# Fitting a nanobody to the surface of RecR

How can a binder cover a patch of leucines, alanines and prolines while accommodating the charged and polar groups around it? That is the problem at this site on recombination protein RecR from the Parcubacteria group, where helices, strands and loops meet. All structures here are computed, and each effect on binding is a judgment drawn from the modelled interface, not a measurement.

Target sequence: MTGSFHRLSDLFMHFPGIGARQARRFVYHLLALSPAERAELARLITDLGRDIAQCSACQRYFIRHHKIGSRTSSAPEVRLPDLCDLCSDEDRDTTQLLLIEKDADLENVRKTGAYRGHYFVLGGSIPILEKNPELRIRGALLLARVEALAREGLSETILALSATPQGDHTGEYLRLLLEPLAKKHHIQITALGRGLSTGTELEYSDDETIQEALKHRE

Starting nanobody: EVQLVESGGGLVQPGGSLRLSCAASGRTDDILFMAWYRQAPGKGRELVAGIIVDVYKKYADSVKGRFTISRDNAKNTLYLQMNSLRPEDTAVYYCAAAKYLSPVGGGGFDVVPDYWGQGTLVTVSS

Folding the sequences together gives this model.
Amino acid sequence: MTGSFHRLSDLFMHFPGIGARQARRFVYHLLALSPAERAELARLITDLGRDIAQCSACQRYFIRHHKIGSRTSSAPEVRLPDLCDLCSDEDRDTTQLLLIEKDADLENVRKTGAYRGHYFVLGGSIPILEKNPELRIRGALLLARVEALAREGLSETILALSATPQGDHTGEYLRLLLEPLAKKHHIQITALGRGLSTGTELEYSDDETIQEALKHRE
Amino acid sequence: EVQLVESGGGLVQPGGSLRLSCAASGRTDDILFMAWYRQAPGKGRELVAGIIVDVYKKYADSVKGRFTISRDNAKNTLYLQMNSLRPEDTAVYYCAAAKYLSPVGGGGFDVVPDYWGQGTLVTVSS
């Protein structure tokens, strides 16, 4: 097998649930595509990094409203943080921060209109037997966000995690992680009410269930 | 503007210890990340240890268990306690600070420091 074949197989094995056999099948499928189909796939993968950004504050993926910047070599490239429409919204309540597992959960809460505070996307949850929890969620970035919002009056962080054993485990980790900042800045740590069915993710909950969980948080 | 001044470097025998200090001055109230980087001869600069909001500590695998990062907020000073030093630890050590953490795809983050000190040389040699 050529170097490109092996390298692509290795990259595909990093996909969730993909082992070596399925990764090789993906590479063989790519070989069977027309040159135009392969080029389009490569273009779309490349464009993800150009057109979709990750918010430096809440870690949400969002469509970047990209301005054509200068390409001259005479000016150093200025690094500016990508900030999403929700985090740049001055009308949102800076006293509350809702901690959620993934982008789909955020969108489900956002569409209800029931929550007016800021969000933070953890990027996952922590398996119960996980040895390296710091690699499973964006804890370091969360601490940075909580510290920044504390200067703007943050008084509450709300755990909006799955009603599952893994969600409960993640919540326990987050309480320990946040405790020093919570004490320093007098921030309450609360969790959504238990109106959600066991095993239910926010992504699949209806608007009324989400609204009730927010109302009865503790 | 932030100014960073390192001290504490020097020559030490293998197995020895050094404590590096980094005095920060200027507008430091919005600094979220402080760290020690090092650059060995002929190599790129690498993160040794970092600290986020005085809570989250991150270490390079090569120094875990031997080096300890800490910060004294009253003195506005970052420390690196280096124990069980090895010849491979020989490098110029830089203090760095950042106002931003840069997200990367797949749930990680990266840091591109906004401010750097001049560096302090640590030589570990018998």
């Amino acid at each position: 097998m050529t170097g490109s074949f092996h390298r692509l197989s290795d990259l595909f094995m990093h996909f969730p649930g993909i082992g070596a056999r399925q990764a090789r099948r993906f590479v063989y499928h790519l070989l069977a595509l027309s040159p135009a189909e392969r080029a389009e796939l490569a273009r779309l993968i490349t464009d993800l990094g150009r057109d979709i950004a990750q918010c430096s504050a809440c870690q949400r993926y969002f469509i970047r409203h990209h301005k054509i910047g200068s390409r001259t070599s005479s000016a150093p490239e200025v690094r500016l943080p990508d900030l999403c429409d929700l985090c740049s919204d001055e009308d949102r309540d800076t006293t509350q921060l809702l901690l959620i597992e993934k982008d789909a959960d955020l969108e489900n809460v956002r569409k209800t209109g029931a929550y007016r505070g800021h969000y933070f996307v953890l990027g996952g949850s922590i398996p119960i037997l996980e040895k390296n929890p710091e690699l499973r969620i964006r804890g370091a970035l969360l601490l940075a966000r909580v510290e920044a919002l504390a200067r703007e009056g943050l008084s509450e962080t709300i755990l909006a995690l799955s009603a599952t054993p893994q969600g409960d485990h993640t919540g326990e980790y987050l309480r320990l992680l946040l405790e020093p900042l919570a004490k320093k800045h007098h921030i309450q740590i609360t969790a959504l009410g238990r109106g959600l069915s066991t095993g239910t993710e926010l992504e699949y909950s209806d608007d009324e269930t989400i609204q009730e969980a927010l109302k009865h948080r503790e | 503007e932030v100014q960073l001044v390192e001290s504490g470097g020097g020559l030490v025998q293998p197995g020895g210890s050094l404590r590096l200090s980094c005095a920060a001055s200027g507008r430091t109230d919005d600094i979220l990340f402080m760290a020690w980087y090092r650059q060995a001869p002929g190599k790129g600069r690498e993160l040794v240890a970092g600290i986020i909001v005085d809570v989250y500590k991150k270490y390079a695998d090569s120094v875990k268990g031997r080096f300890t990062i800490s910060r004294d907020n009253a003195k506005n000073t970052l420390y690196l306690q280096m124990n069980s030093l090895r010849p491979e630890d020989t490098a110029v050590y830089y203090c760095a600070a950042a106002k931003y953490l840069s997200p990367v795809g797949g749930g990680g983050f990266d840091v591109v420091p906004d401010y750097w000190g001049q560096g302090t040389l640590v030589t570990v040699s018998s």

Numbering is sequential along each chain and follows no antibody scheme. Substitutions are always in the binder, and each variant is built on and compared with the baseline, the best design so far.

## CDR2 and the target helices

What does Y56R do in CDR2?

Result: Predicted affinity decreases sharply. Binder Y56 lies against target A140 and L143, whereas the arginine variant has no reliable modelled placement. A flexible, charged side chain is probably a poor substitute for a ring on this nonpolar patch.

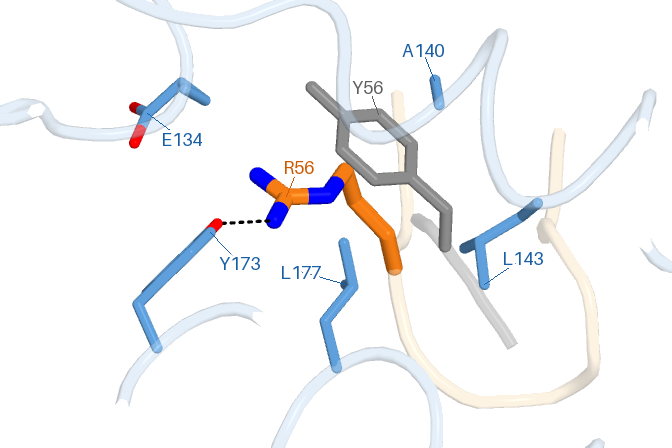
Y56R near target E134, A140, L143, Y173 and L177, with the old side chain gray, the new one orange and target residues blue. Only one of the repeated predictions is pictured each time, with dashes for its possible hydrogen bonds; the text follows the consensus of the predictions, so the two can differ.

How does V53Y+Y56K+L101Y fare across CDR2 and CDR3?

Result: It is expected to reduce affinity greatly. In the baseline, binder V53 meets target L143, E147 and L181, and binder L101 meets target L141. The variant's binding position is uncertain. Added bulk at either spot, or the charge at 56, could be responsible.

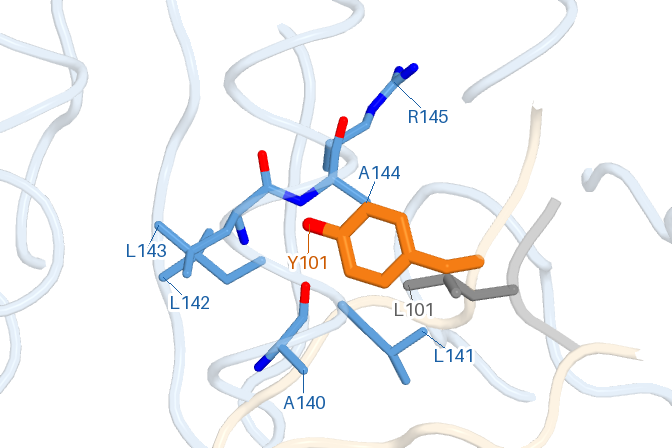
L101Y laid onto the earlier design's pose, beside target A140 through R145.

What follows from I52V+V112I, in CDR2 and CDR3?

Result: Predicted affinity increases, and both substitutions enter the baseline. Binder I52 rests on target A140, while the smaller valine only grazes A140, L143 and A144. Binder position 112 loses its contact with target R79, but binder L32 gains one with target A144. The loops may settle better, though neither substitution can be credited alone.

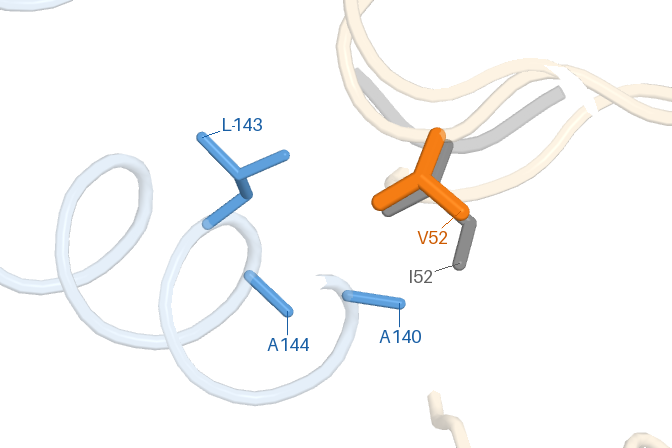
I52V beside target A140, L143 and A144.

## The CDR3 loop and its neighbours

What happens with G105P in CDR3?

Result: Predicted affinity decreases steeply. Binder G105 has no lasting target contact, yet the proline variant cannot be placed with confidence. The loop may need a backbone shape that glycine allows and proline forbids.

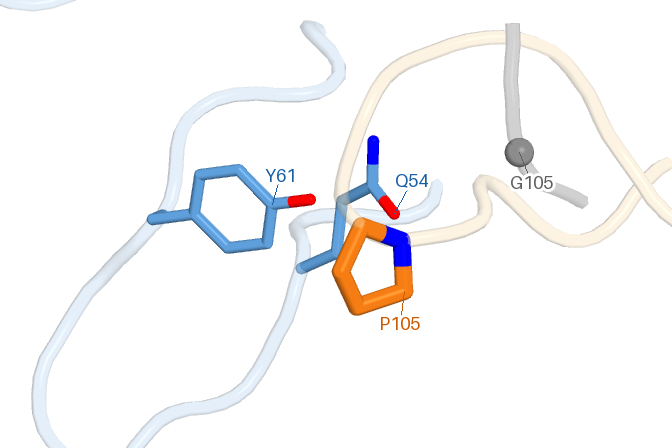
G105P laid onto the earlier design's pose, near target Q54 and Y61.

How does V53G+V104A+I112V compare?

Result: It is expected to reduce affinity greatly. Glycine removes the side chain that meets target L143, E147 and L181, while binder V104 and I112 have no steady partners. No dependable complex emerges, and the three effects cannot be separated.

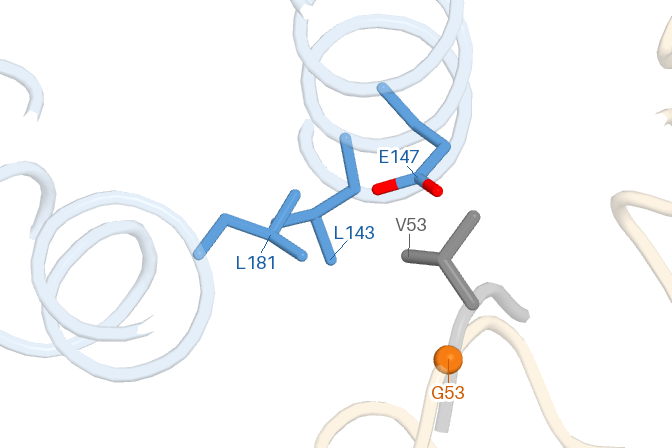
V53G laid onto the earlier design's pose, by target L143, E147 and L181.

What does V104A do alone?

Result: Predicted affinity decreases sharply, so this substitution could account for the preceding loss too. Binder V104 makes no persistent target contact and the alanine variant's placement is uncertain, so contacts do not explain the outcome. Valine may help shape CDR3.

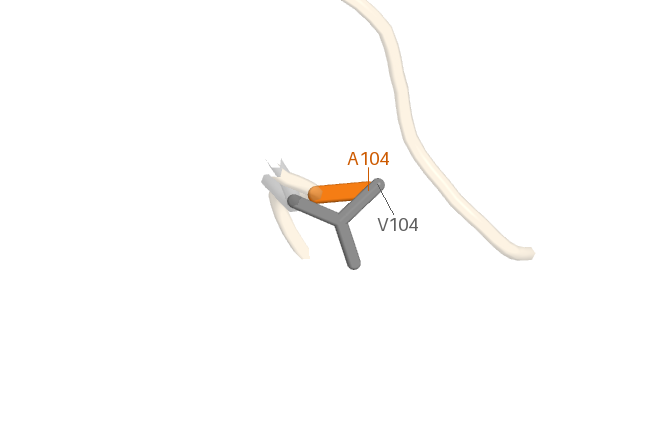
V104A, with no target residue close enough to draw.

What about L101W+S102V+I112D, all in CDR3?

Result: A large decrease in affinity is predicted. In the baseline, binder L101 sits against target A140 and L141, and binder S102 skims L141. The variant has no trustworthy pose. Tryptophan may crowd the helix, or the other substitutions may disturb the loop.

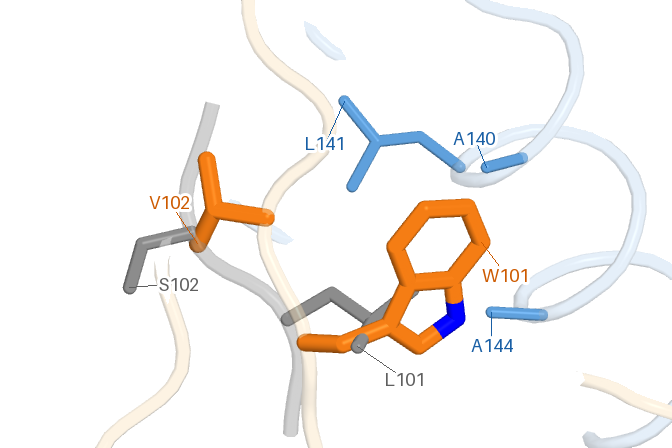
L101W+S102V laid onto the earlier design's pose, with target A140, L141 and A144.

## CDR3 beside the target's loop and strands

What comes of D30I+V52L+Y100W, one substitution per CDR?

Result: Predicted affinity decreases. Binder position 30 still grazes target R151, tryptophan keeps the contact with target P81, and leucine meets target A140 and L143 more fully. However, binder L32 loses target A144 and binder V53 loses target L143, so a closer fit at one spot may displace its neighbours.

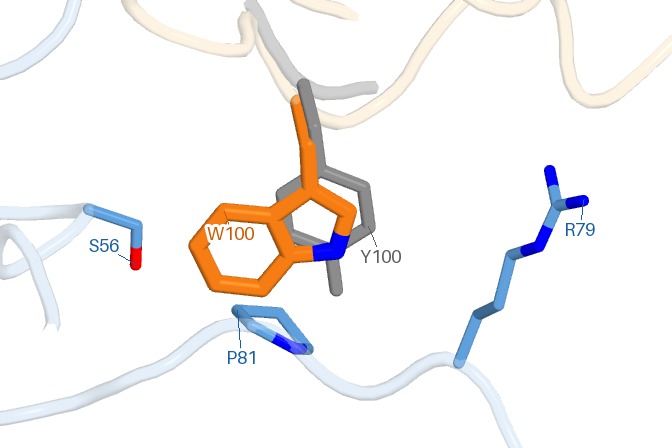
Y100W with target S56, R79 and P81.

And Y100R?

Result: It is expected to enhance affinity and joins the baseline. Arginine lies against target P81 as tyrosine does, plausibly through the nonpolar part of its side chain. No new contact explains the gain.

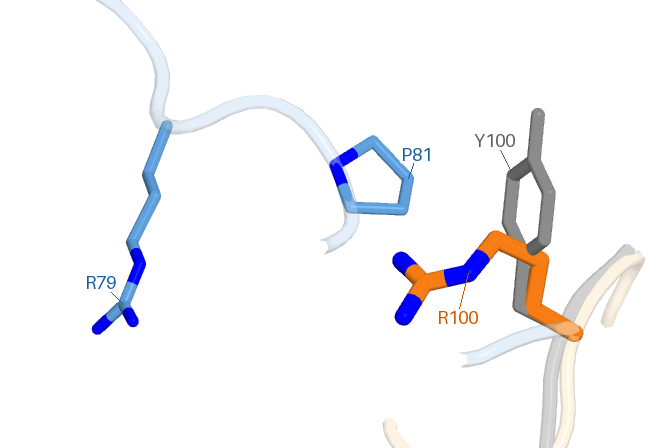
Y100R with target R79 and P81.

How does L101E+P103Y fare?

Result: Predicted affinity decreases greatly. Binder L101 covers target A140 and L141, and binder P103 meets the target's strand residues Q54 and Q59. The variant cannot be positioned reliably. Burying a carboxylate or replacing a compact, rigid proline could each be costly.

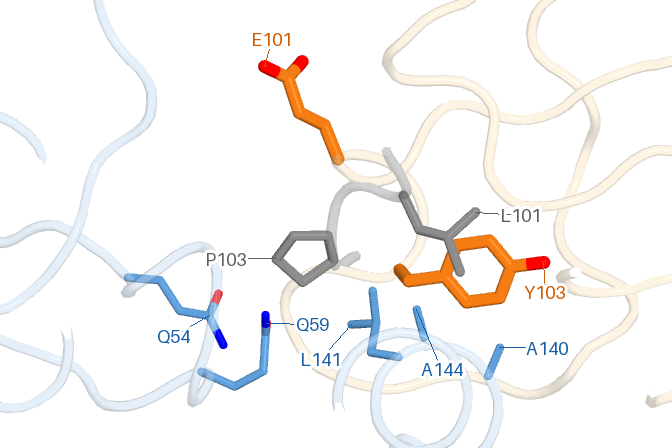
L101E+P103Y near target Q54, Q59, A140, L141 and A144.

What is the effect of R100Y+S102F+V111A?

Result: Predicted affinity increases, and all three carry forward. The restored tyrosine keeps target P81. Where serine only skims target L141, binder F102 lies against target R79 and P81. Binder position 111 still has no steady partner, and binder L101 loses target A140. The new ring is a plausible source of the gain, but it is not tested alone.

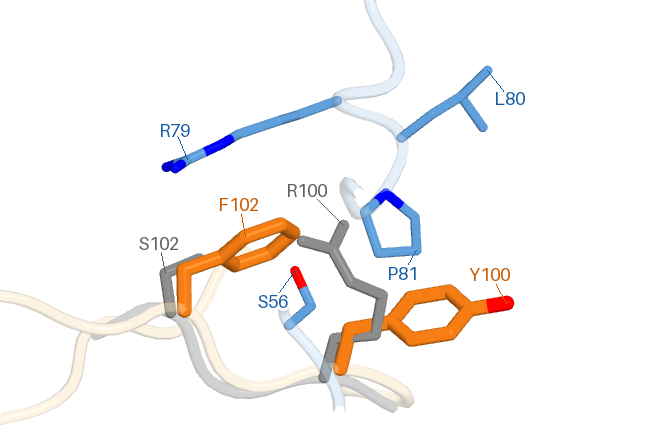
R100Y+S102F beside target S56, R79, L80 and P81.

## CDR1 and CDR2 along the helical face

What does L32I+V52T+V53W do?

Result: It is expected to reduce affinity greatly. Binder I32 keeps target E147 and adds A144, and binder T52 rests on target A140. Tryptophan, however, gives up valine's contacts with target L143, E147 and L181 and merely brushes K184. Binder V55 also loses target L181, suggesting that the large ring fits poorly here.

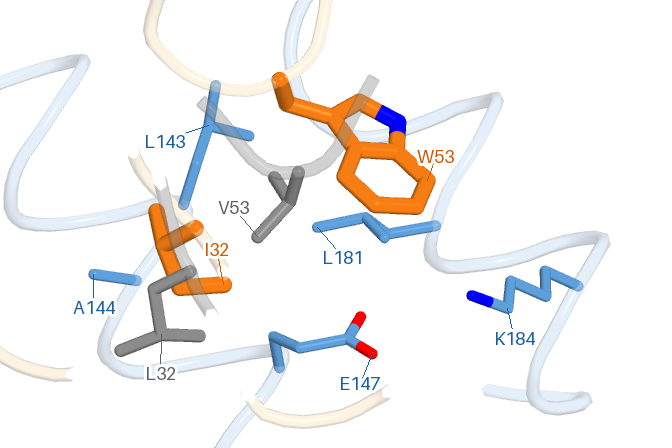
L32I+V53W with target L143, A144, E147, L181 and K184.

What happens with L32Y+Y56T?

Result: Predicted affinity decreases. Binder Y32 spreads over target A144, E147 and A148 and hydrogen-bonds to R151. Binder Y56 covers target E134, A140 and L143, whereas threonine scarcely reaches L143 and L177. Binder F109 also loses target L141. These losses may outweigh the new CDR1 contacts.

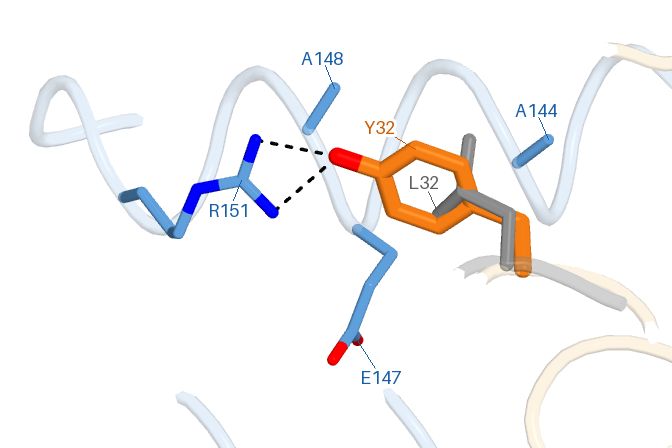
L32Y beside target A144, E147, A148 and R151.

## Across the CDR2 and CDR3 footprint

How does Y100D+L101F+G108S compare?

Result: Predicted affinity decreases steeply. Phenylalanine adds target A140 to leucine's contacts and serine grazes target L135, but aspartate leaves target P81. Binder D29, L32 and F102 also lose target R151, E147 and R79, respectively, which suggests a shift across the interface.

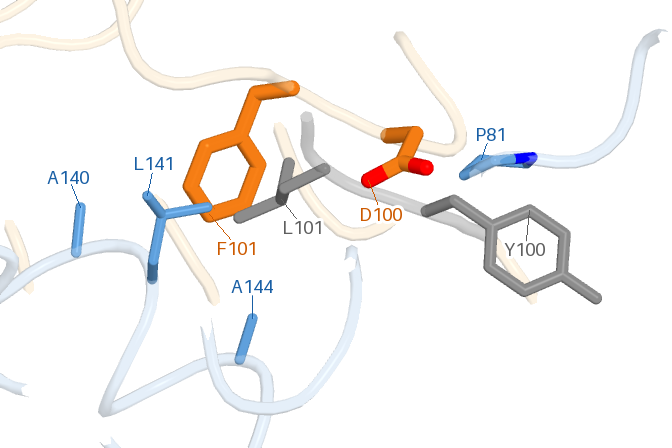
Y100D+L101F with target P81, A140, L141 and A144.

What follows from Y56I+P103T+G107H?

Result: It is expected to reduce affinity. Isoleucine keeps target A140 and L143, and threonine hydrogen-bonds to target Q59. Glycine's backbone bond to target L135 gives way to histidine's bonds with the backbone of target G123, L135 and R136. Yet binder Y100 loses target P81, binder F102 loses target R79, and binder V55 loses target L181. The new hydrogen bonds, which must replace bonds to water, may not repay the lost packing.

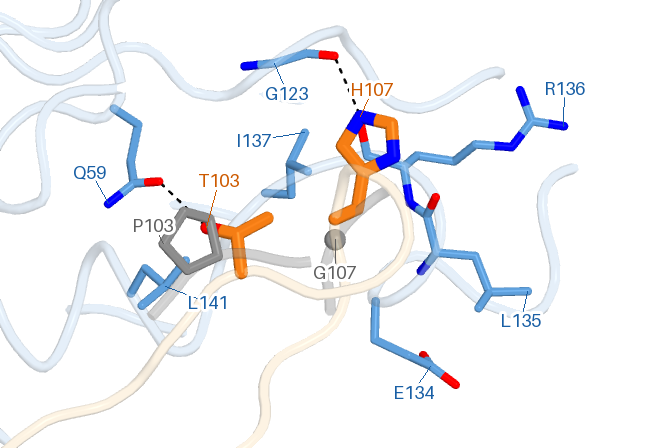
P103T+G107H among target Q59, G123, L135, R136, I137 and L141.

What about V52L+F102S?

Result: Predicted affinity decreases sharply. Leucine rests on target A140, but serine abandons target R79 and P81. Binder I112, which reaches target R79 in this baseline, loses it too. This fits a useful role for binder F102, although V52L appears in an earlier losing variant and may share the blame.

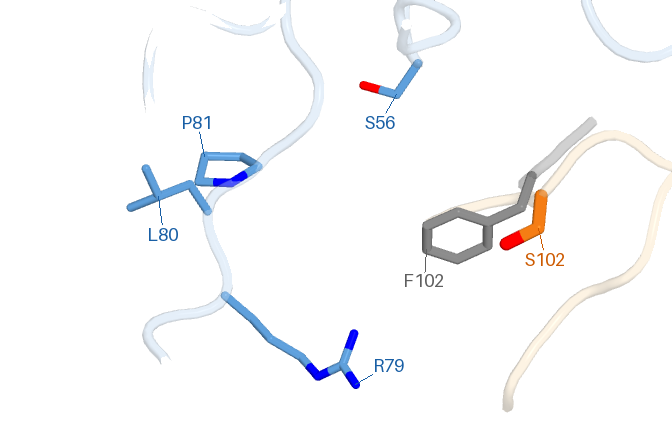
F102S beside target S56, R79, L80 and P81.

How does V53R+P103S fare?

Result: It is expected to reduce affinity greatly. Arginine forms a salt bridge with target E147 and keeps L181, but loses L143 and approaches the similarly charged K184. Serine retains only glancing contact with target Q54 and Q59, and binder V55 leaves target P180 and L181. The ion pair seems too little to offset repulsion and looser packing.

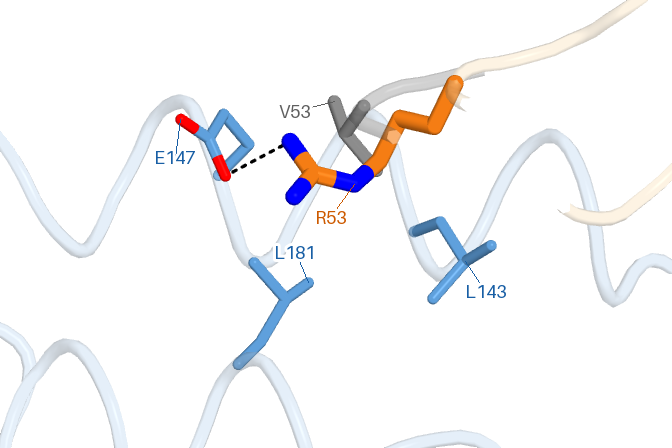
V53R with target L143, E147 and L181.

## The whole interface

The best design carries I52V+S102F+V111A+V112I. Its predicted affinity is far higher than that of the start, and its interface is modelled with confidence.

Final sequence: EVQLVESGGGLVQPGGSLRLSCAASGRTDDILFMAWYRQAPGKGRELVAGIVVDVYKKYADSVKGRFTISRDNAKNTLYLQMNSLRPEDTAVYYCAAAKYLFPVGGGGFDAIPDYWGQGTLVTVSS

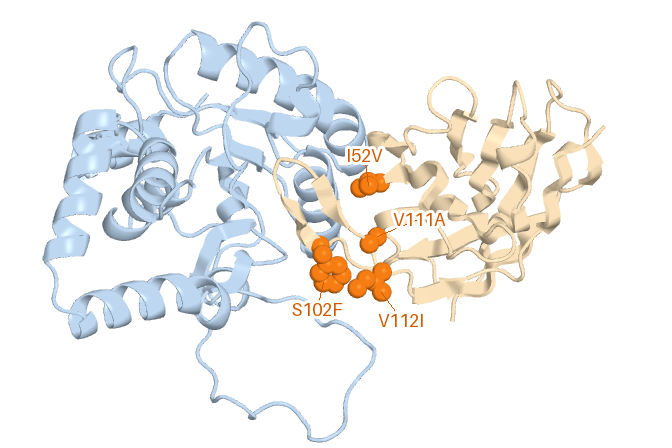
The final complex, with the target pale blue, the binder pale orange and side chains that differ from the start as orange spheres.

On the target helices, the predictions favor close nonpolar packing. Compact binder V53 and V55 cover target L143 and L181, aromatic binder Y56 covers target A140 and L143, and binder L101 and F109 share target L141. In CDR1, binder L32 meets target E147, and binder D29 makes a backbone hydrogen bond with target R151.

On the target's loops and strands, they favor a ring at binder 102 against target R79 and P81, with binder I112 also reaching R79. Binder 100 suits tyrosine or arginine, with arginine ahead in the only direct comparison. Binder P103 meets target Q54 and Q59, and binder G107 bonds backbone to backbone with target L135.

The predictions argue against Y56R, V104A and G105P, each costly alone, although the latter two positions lack steady target contacts. Less directly, combined variants warn against glycine or large residues at binder 53, rings or charge at 101, aspartate at 100, and trading established packing for new polar bonds.